A tyrosine on a loop of the minor capsid protein was the most distinctive residue of the site, offering both an aromatic ring and backbone groups for hydrogen bonding. The binder was a helical miniprotein of 75 residues. All structures and outcomes described here came from computation, and none was measured.

Target sequence: MDFMERLKDNINSLPDLPMKLTLGYLTAKDSLVLYALPGGQVIREYYDGVKDQSLNYEIGIKTKDQQKANATLWQIQTHLEQVEELISKDSSFQFQKLRVSNKPFLSDQDEQGFFIYLLDITADLTTLKK

Starting binder: NNLSPEEQAEEFSELIARRFAEAIEEGENEAAEIGMKEGKRIYYALEDKGEALSPEEAERLVDEIIAEAKRKAAQ

Structure prediction before any mutation:
């Protein structure tokens, strides 16, 4: 399902984002990423194979500028709280809502002086049988 | 094509993230958790060494990680 791609493109539409968000994991340098977390749930399954699911995602930023890391994730959170629609390009999901499950927080600081901040979100989606 | 080792590592990272997101969507949460841990370990090891995988090598490695994770989750 193309939900992560639609979410990535939606976030990257922000005019003031200091770096491009990519799908994947943090690198050795400045990076902003989106990936899925385990622990998603099927809330309801219909007999035609359509499911209501809650899926967990994490947005991470790594940079030596702590204020930038925190501010970027708050900008993303504020934007996501206003998202009313994400439209699949291949009809693999219908968007219901996004919820912030953990507001931006400092997760780690590495030996090279990079700060890692995380933002956790939950997507409520209706998905088609595969 | 002529991607740098860094660009190839980023593509491998995306491949891992996509494959484990698909596993989670299918309800394979334990397998995804096991495989994400192993995939991240390999990704960071490659990045630390400045090494890269061809697209074919990356696909095979990810398929192996997923298959092993599913076997461990079934135990």
């Amino acid at each position: 399902m193309d939900f992560m791609e639609r979410l990535k493109d939606n976030i990257n539409s922000l005019p003031d984002l200091p770096m491009k968000l990519t799908l994947g994991y943090l690198t050795a340098k400045d990076s902003l990423v989106l990936y899925a977390l385990p622990g998603g749930q099927v809330i309801r399954e219909y007999y035609d194979g359509v499911k209501d699911q809650s899926l967990n995602y994490e947005i991470g930023i790594k940079t030596k500028d702590q204020q930038k890391a925190n501010a970027t994730l708050w900008q993303i959170q504020t934007h996501l709280e206003q998202v009313e629609e994400l439209i699949s390009k291949d009809s693999s999901f219908q968007f219901q809502k996004l919820r912030v499950s953990n507001k931006p927080f400092l997760s780690d600081q590495d030996e090279q002086g990079f700060f890692i901040y995380l933002l956790d979100i939950t997507a409520d989606l209706t998905t088609l049988k595969k | 094509n002529n991607l740098s080792p860094e660009e190839q590592a980023e593509e491998f990272s995306e491949l891992i993230a996509r494959r484990f997101a698909e596993a989670i969507e299918e309800g394979e949460n334990e397998a995804a958790e096991i495989g994400m841990k192993e995939g991240k370990r390999i990704y960071y090891a490659l990045e630390d060494k400045g090494e890269a995988l061809s697209p074919e090598e990356a696909e095979r490695l990810v398929d192996e990680i997923i298959a092993e994770a599913k076997r461990k989750a079934a135990q």

That tyrosine, target Y25, lay against binder I16, A17 and K40, and its backbone formed a hydrogen bond with binder S13. Binder I24 rested on target A36, L37 and P38, while binder E6 and R18 made salt bridges with target K29 and E5, respectively.

## Mutant 1: positions 10, 22 and 47

With E10→L, E22→D and E47→D, the binder was predicted to hold the target more loosely than the starting sequence, which remained the working design. Positions 10 and 22, in helix 1, had no stable contacts before or after. In helix 2, the shorter D47 kept a hydrogen bond to the backbone of target A28 but no longer lay against T27 and A28. No single replacement could be blamed.

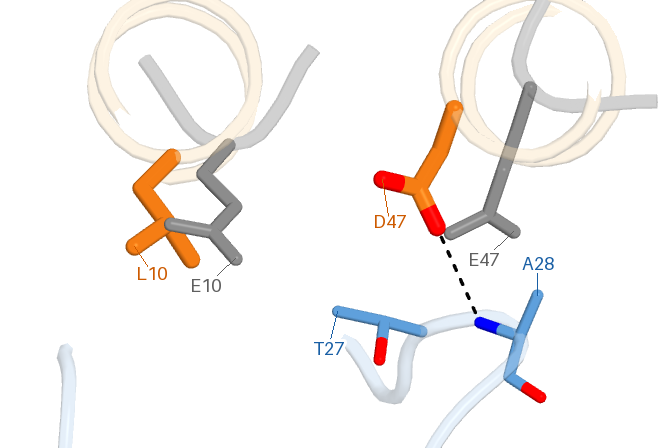
E47→D and E10→L with target T27 and A28, old side chains in gray, new ones in orange and target residues in blue. In every panel, a dashed line is a polar contact in that particular model; only those that persist from model to model count as bonds in the text.

## Mutant 2: position 44

Y44→L, in helix 2, was classed as neutral for predicted affinity and was not kept. The tyrosine had only grazed target Y25 and L26, and leucine grazed L26. Binder K40 also lost its packing on Y25, apparently at little cost.

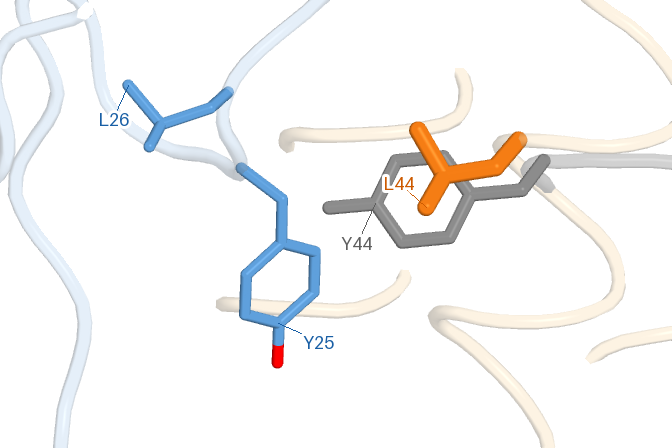
Y44→L beside target Y25 and L26.

## Mutant 3: position 6

Carrying E6→D, the binder formed a modelled interaction about as strong as that of the working design, which stayed unchanged. The shorter acid in helix 1 preserved the salt bridge to target K29, suggesting that reach was not limiting.

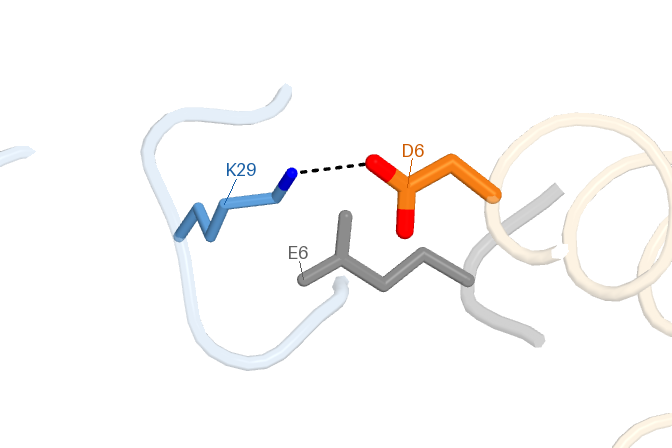
E6→D beside target K29.

## Mutant 4: position 21

Once A21→R was introduced, the predicted interaction weakened, and alanine was retained. A21, in helix 1, had sat against target M4. Arginine kept that contact, reached A36 and paired with E5. However, binder R18 lost its own bridge to E5, E14 left target L23, and E25 lost its backbone hydrogen bond to target Q53. The long side chain probably gained its contacts at its neighbours' expense.

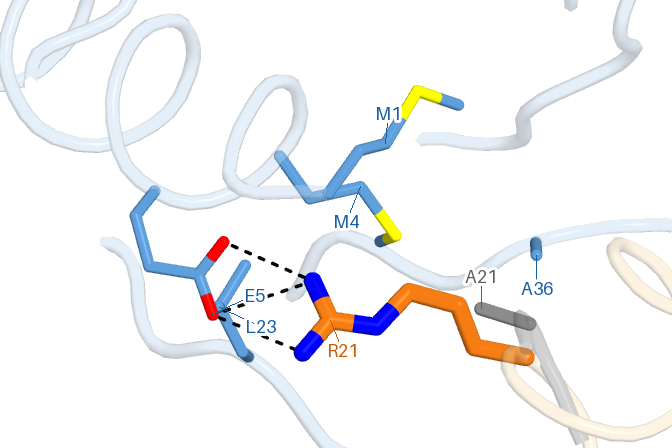
A21→R among target M1, M4, E5, L23 and A36.

## Mutant 5: positions 13, 17 and 25

With S13→A, A17→M and E25→F, predicted binding fell sharply, and the mutant was discarded. These helix 1 residues had engaged target Y25, through S13 and A17, and M1 and Q53, through E25. The mutant could not be placed reliably, so removal of the serine hydroxyl and added bulk remained only possible causes.

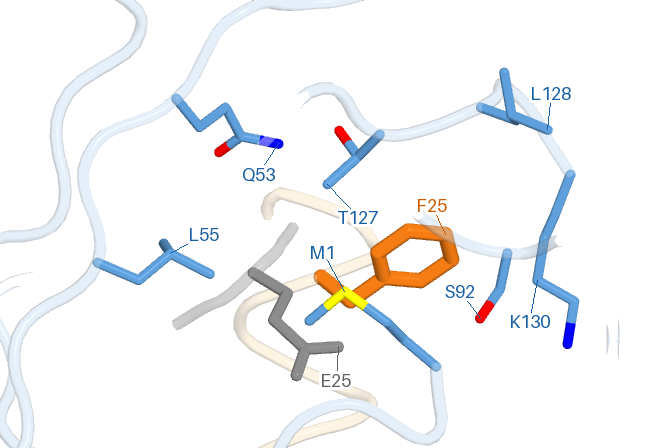
E25→F with nearby target residues, including M1, Q53 and L55.

## Mutant 6: positions 9, 11 and 28

A9→L, E11→Q and E28→L gave a binder predicted to grip more tightly, and it became the working design. Neither the helix 1 positions nor loop position 28 made lasting target contact, and binder A17 actually eased away from target Y25. The contacts did not explain the gain.

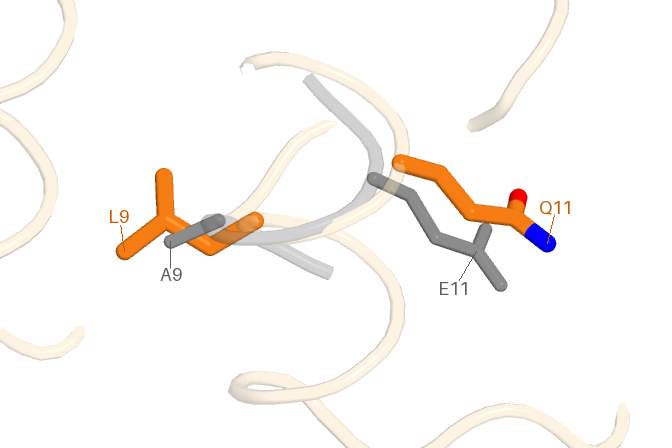
A9→L and E11→Q, with no target residue close enough to be drawn.

## Mutant 7: positions 17, 25 and 29

The combination A17→K, E25→R and N29→R was computed to reduce affinity greatly and was dropped. A17 had brushed target M4, L23 and G24, E25 had met M1 and Q53, and N29, in helix 2, had bonded to the backbone of G39 and G40. No dependable binding arrangement emerged. Long cationic side chains may have fitted this close approach poorly.

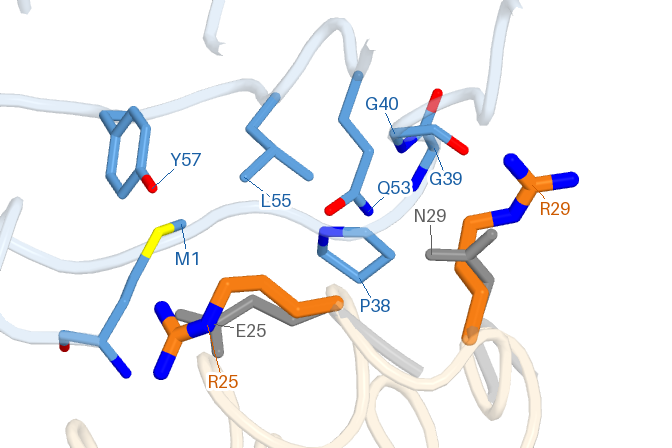
N29→R and E25→R, laid onto the earlier design's pose, near target M1, P38, G39, G40 and Q53.

## Mutant 8: position 44

Carrying Y44→L, the updated binder formed a weaker predicted interaction, so tyrosine stayed. In this working design Y44 hydrogen-bonded to the backbone of target L26, whereas leucine, which lacks a hydroxyl, made no persistent contact. The replacement had been neutral when Y44 merely grazed the loop, so its cost apparently depended on that bond being present.

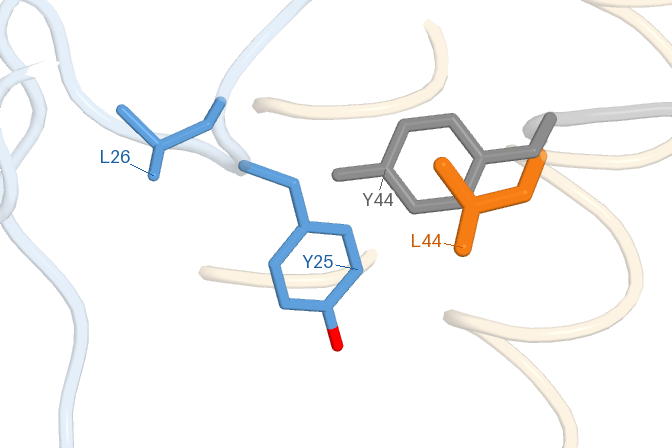
Y44→L near target Y25 and L26.

## Mutant 9: position 23

Once A23→L was introduced in helix 1, the modelled interaction strengthened, and the replacement was carried forward. Neither side chain touched the target consistently. Leucine may have steadied the binder's own fold, but the interface offered no explanation.

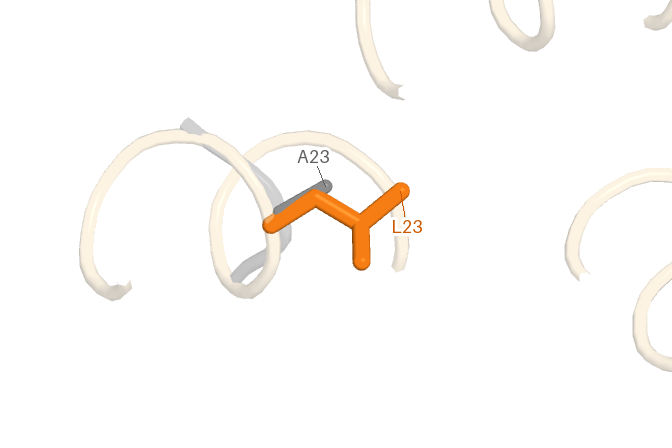
Binder A23→L, with no target residue near enough to be shown.

## Mutant 10: positions 6, 10 and 25

With E6→R, E10→A and E25→R, expected binding dropped steeply, and the working design stood. E6 had paired with target K29, E10 had skimmed T22, and E25 had engaged M1 and Q53. No trustworthy complex was obtained. Arginine facing K29 could have turned attraction into repulsion, although that replacement was never tested alone.

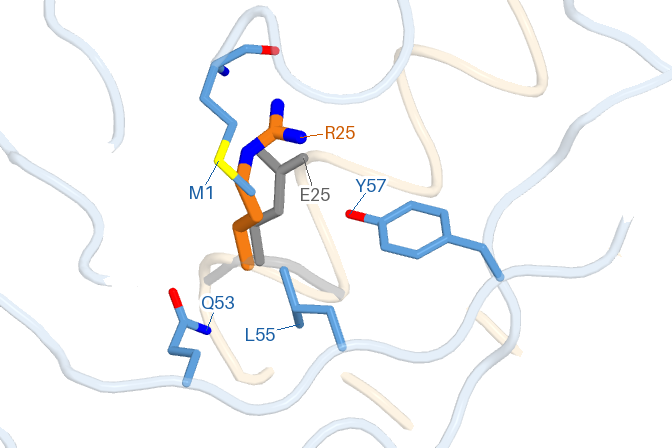
E25→R, laid onto the earlier design's pose, near target M1, Q53, L55 and Y57.

## Mutant 11: positions 8, 45 and 47

With Q8→R, A45→E and E47→G, the binder was predicted to bind more tightly and became the working design. Positions 8 and 45 had no regular target contact either way, and glycine gave up the contacts of E47 with target T27 and A28. Meanwhile binder Y43 gained hydrogen bonds to the backbone of target Y25 and L26, as Y44 lost its bond to L26. This handover in helix 2 plausibly helped, but could not be traced to one replacement.

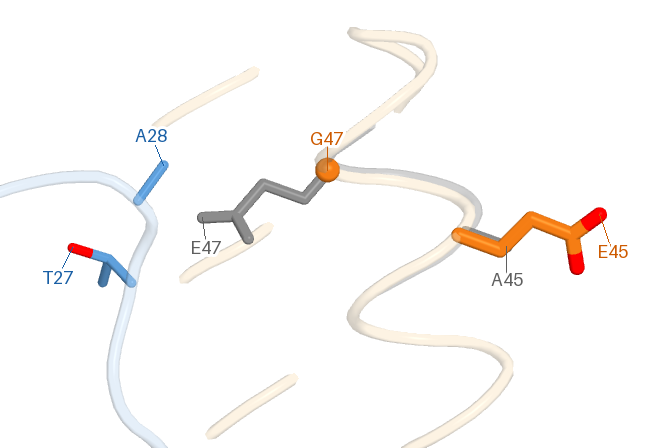
E47→G and A45→E near target T27 and A28.

## Mutant 12: positions 13, 21 and 29

S13→Y, A21→K and N29→T together were strongly affinity-reducing in the prediction and were set aside. The original residues had bonded to the backbone of target Y25, rested on M4 and bonded to G39 and G40, respectively. The mutant's placement was uncertain, though crowding where serine and alanine had fitted was a reasonable suspicion.

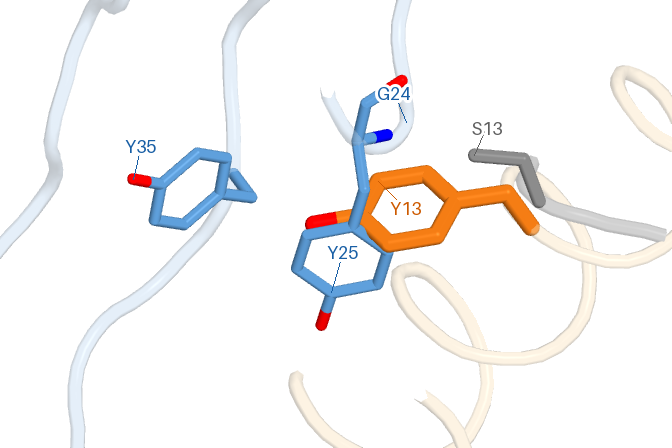
S13→Y, laid onto the earlier design's pose, beside target G24, Y25 and Y35.

## Mutant 13: positions 13, 40 and 43

Carrying S13→M, K40→L and Y43→M, the binder formed a weaker computed interaction and was not adopted. M13 lay against target G24, Y25 and T27 but lacked the serine's hydrogen bond. L40 packed on Y25 as lysine had, while M43 lost the tyrosine's bonds and scarcely reached L26. Although binder Y44 regained its bond to L26, nonpolar contact seemed a poor substitute for hydroxyls against this backbone.

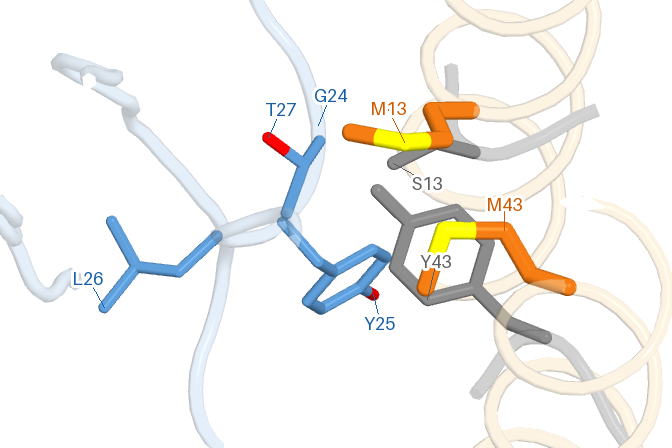
S13→M and Y43→M beside target G24, Y25, L26 and T27.

## Mutant 14: positions 14, 18 and 25

Once E14→M, R18→N and E25→A were introduced in helix 1, the predicted interaction weakened greatly, and none was kept. M14 still met target L23, but the neutral N18 could not form the salt bridge to E5. A25 kept its backbone bond to Q53 while losing M1. The bridge from binder E6 to target K29 also disappeared, as did the bond from Y43 to target Y25. Lost charge pairing probably contributed.

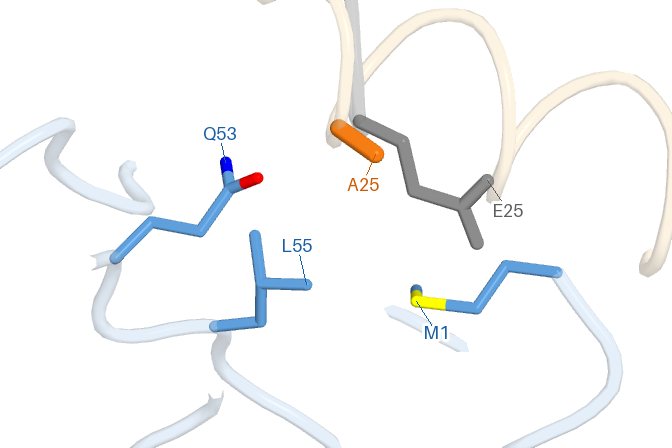
E25→A near target M1, Q53 and L55.

## Mutant 15: position 24

With I24→H alone, modelled binding went far down, and isoleucine stayed. This helix 1 residue had covered target A36, L37 and P38, and histidine no longer met A36. Binder A21 also left target M4, binder M36 left P38, and N29 lost its bond to G39. A flat, polar ring evidently suited this nonpolar patch less well than a branched hydrocarbon.

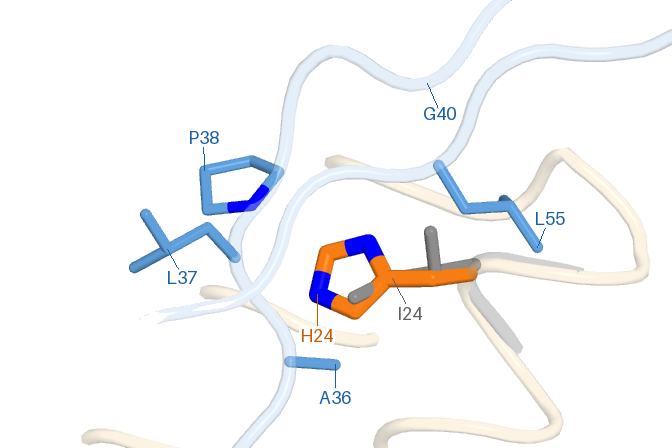
I24→H among target A36, L37, P38, G40 and L55.

## Mutant 16: positions 21, 24 and 29

A21→G, I24→A and N29→D produced a binder predicted to hold more loosely, leaving the working design in place. G21 lost target M4, and A24 only brushed L37, P38 and L55. D29 lay against P38 and bonded to G39 but no longer to G40. New contacts from binder E25 to target L55 and Y57 apparently did not make up for the thinner packing.

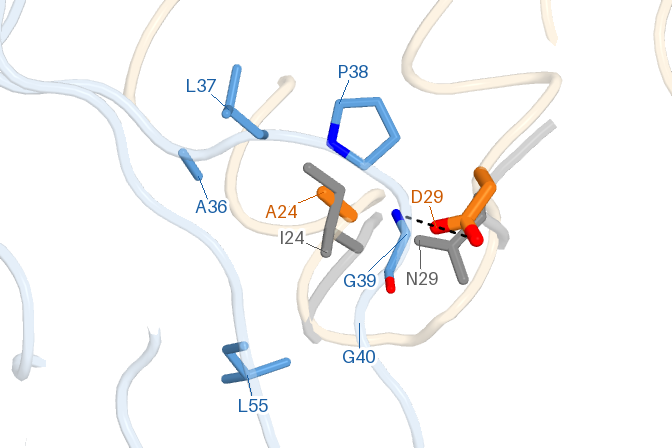
I24→A and N29→D near target A36, L37, P38, G39, G40 and L55.

## What the target asked of a binder

The best design was mutant 11, with a confidently modelled interface and far stronger predicted binding than the start. It carried Q8→R, A9→L, E11→Q, A23→L, E28→L, A45→E and E47→G, none of which made stable target contact itself.

Final binder: NNLSPEERLEQFSELIARRFAELIEEGLNEAAEIGMKEGKRIYYELGDKGEALSPEEAERLVDEIIAEAKRKAAQ

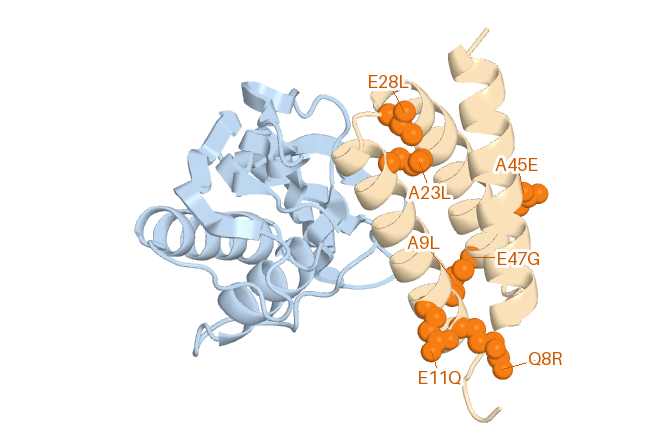
The final complex, with the target in pale blue, the binder in pale orange and side chains that differ from the start as orange spheres.

The predictions favored a branched hydrophobe at binder position 24, against target A36, L37 and P38, and alanine at 21, against M4. Around target Y25, they favored packing from I16, A17 and K40, with hydroxyls from S13 and Y43 reaching the loop's backbone. They also favored an acid of either length at 6, opposite target K29, arginine at 18, opposite E5, asparagine at 29, beside G39 and G40, and glutamate at 25, beside M1.

The clearest replacements to avoid were histidine at 24 and arginine at 21. Bulk at 13 or 17, charge reversal at 6 and any departure from E25 were also disfavored, though only in combination with other changes. The predicted gains came from leaving these central residues intact and varying the positions around them.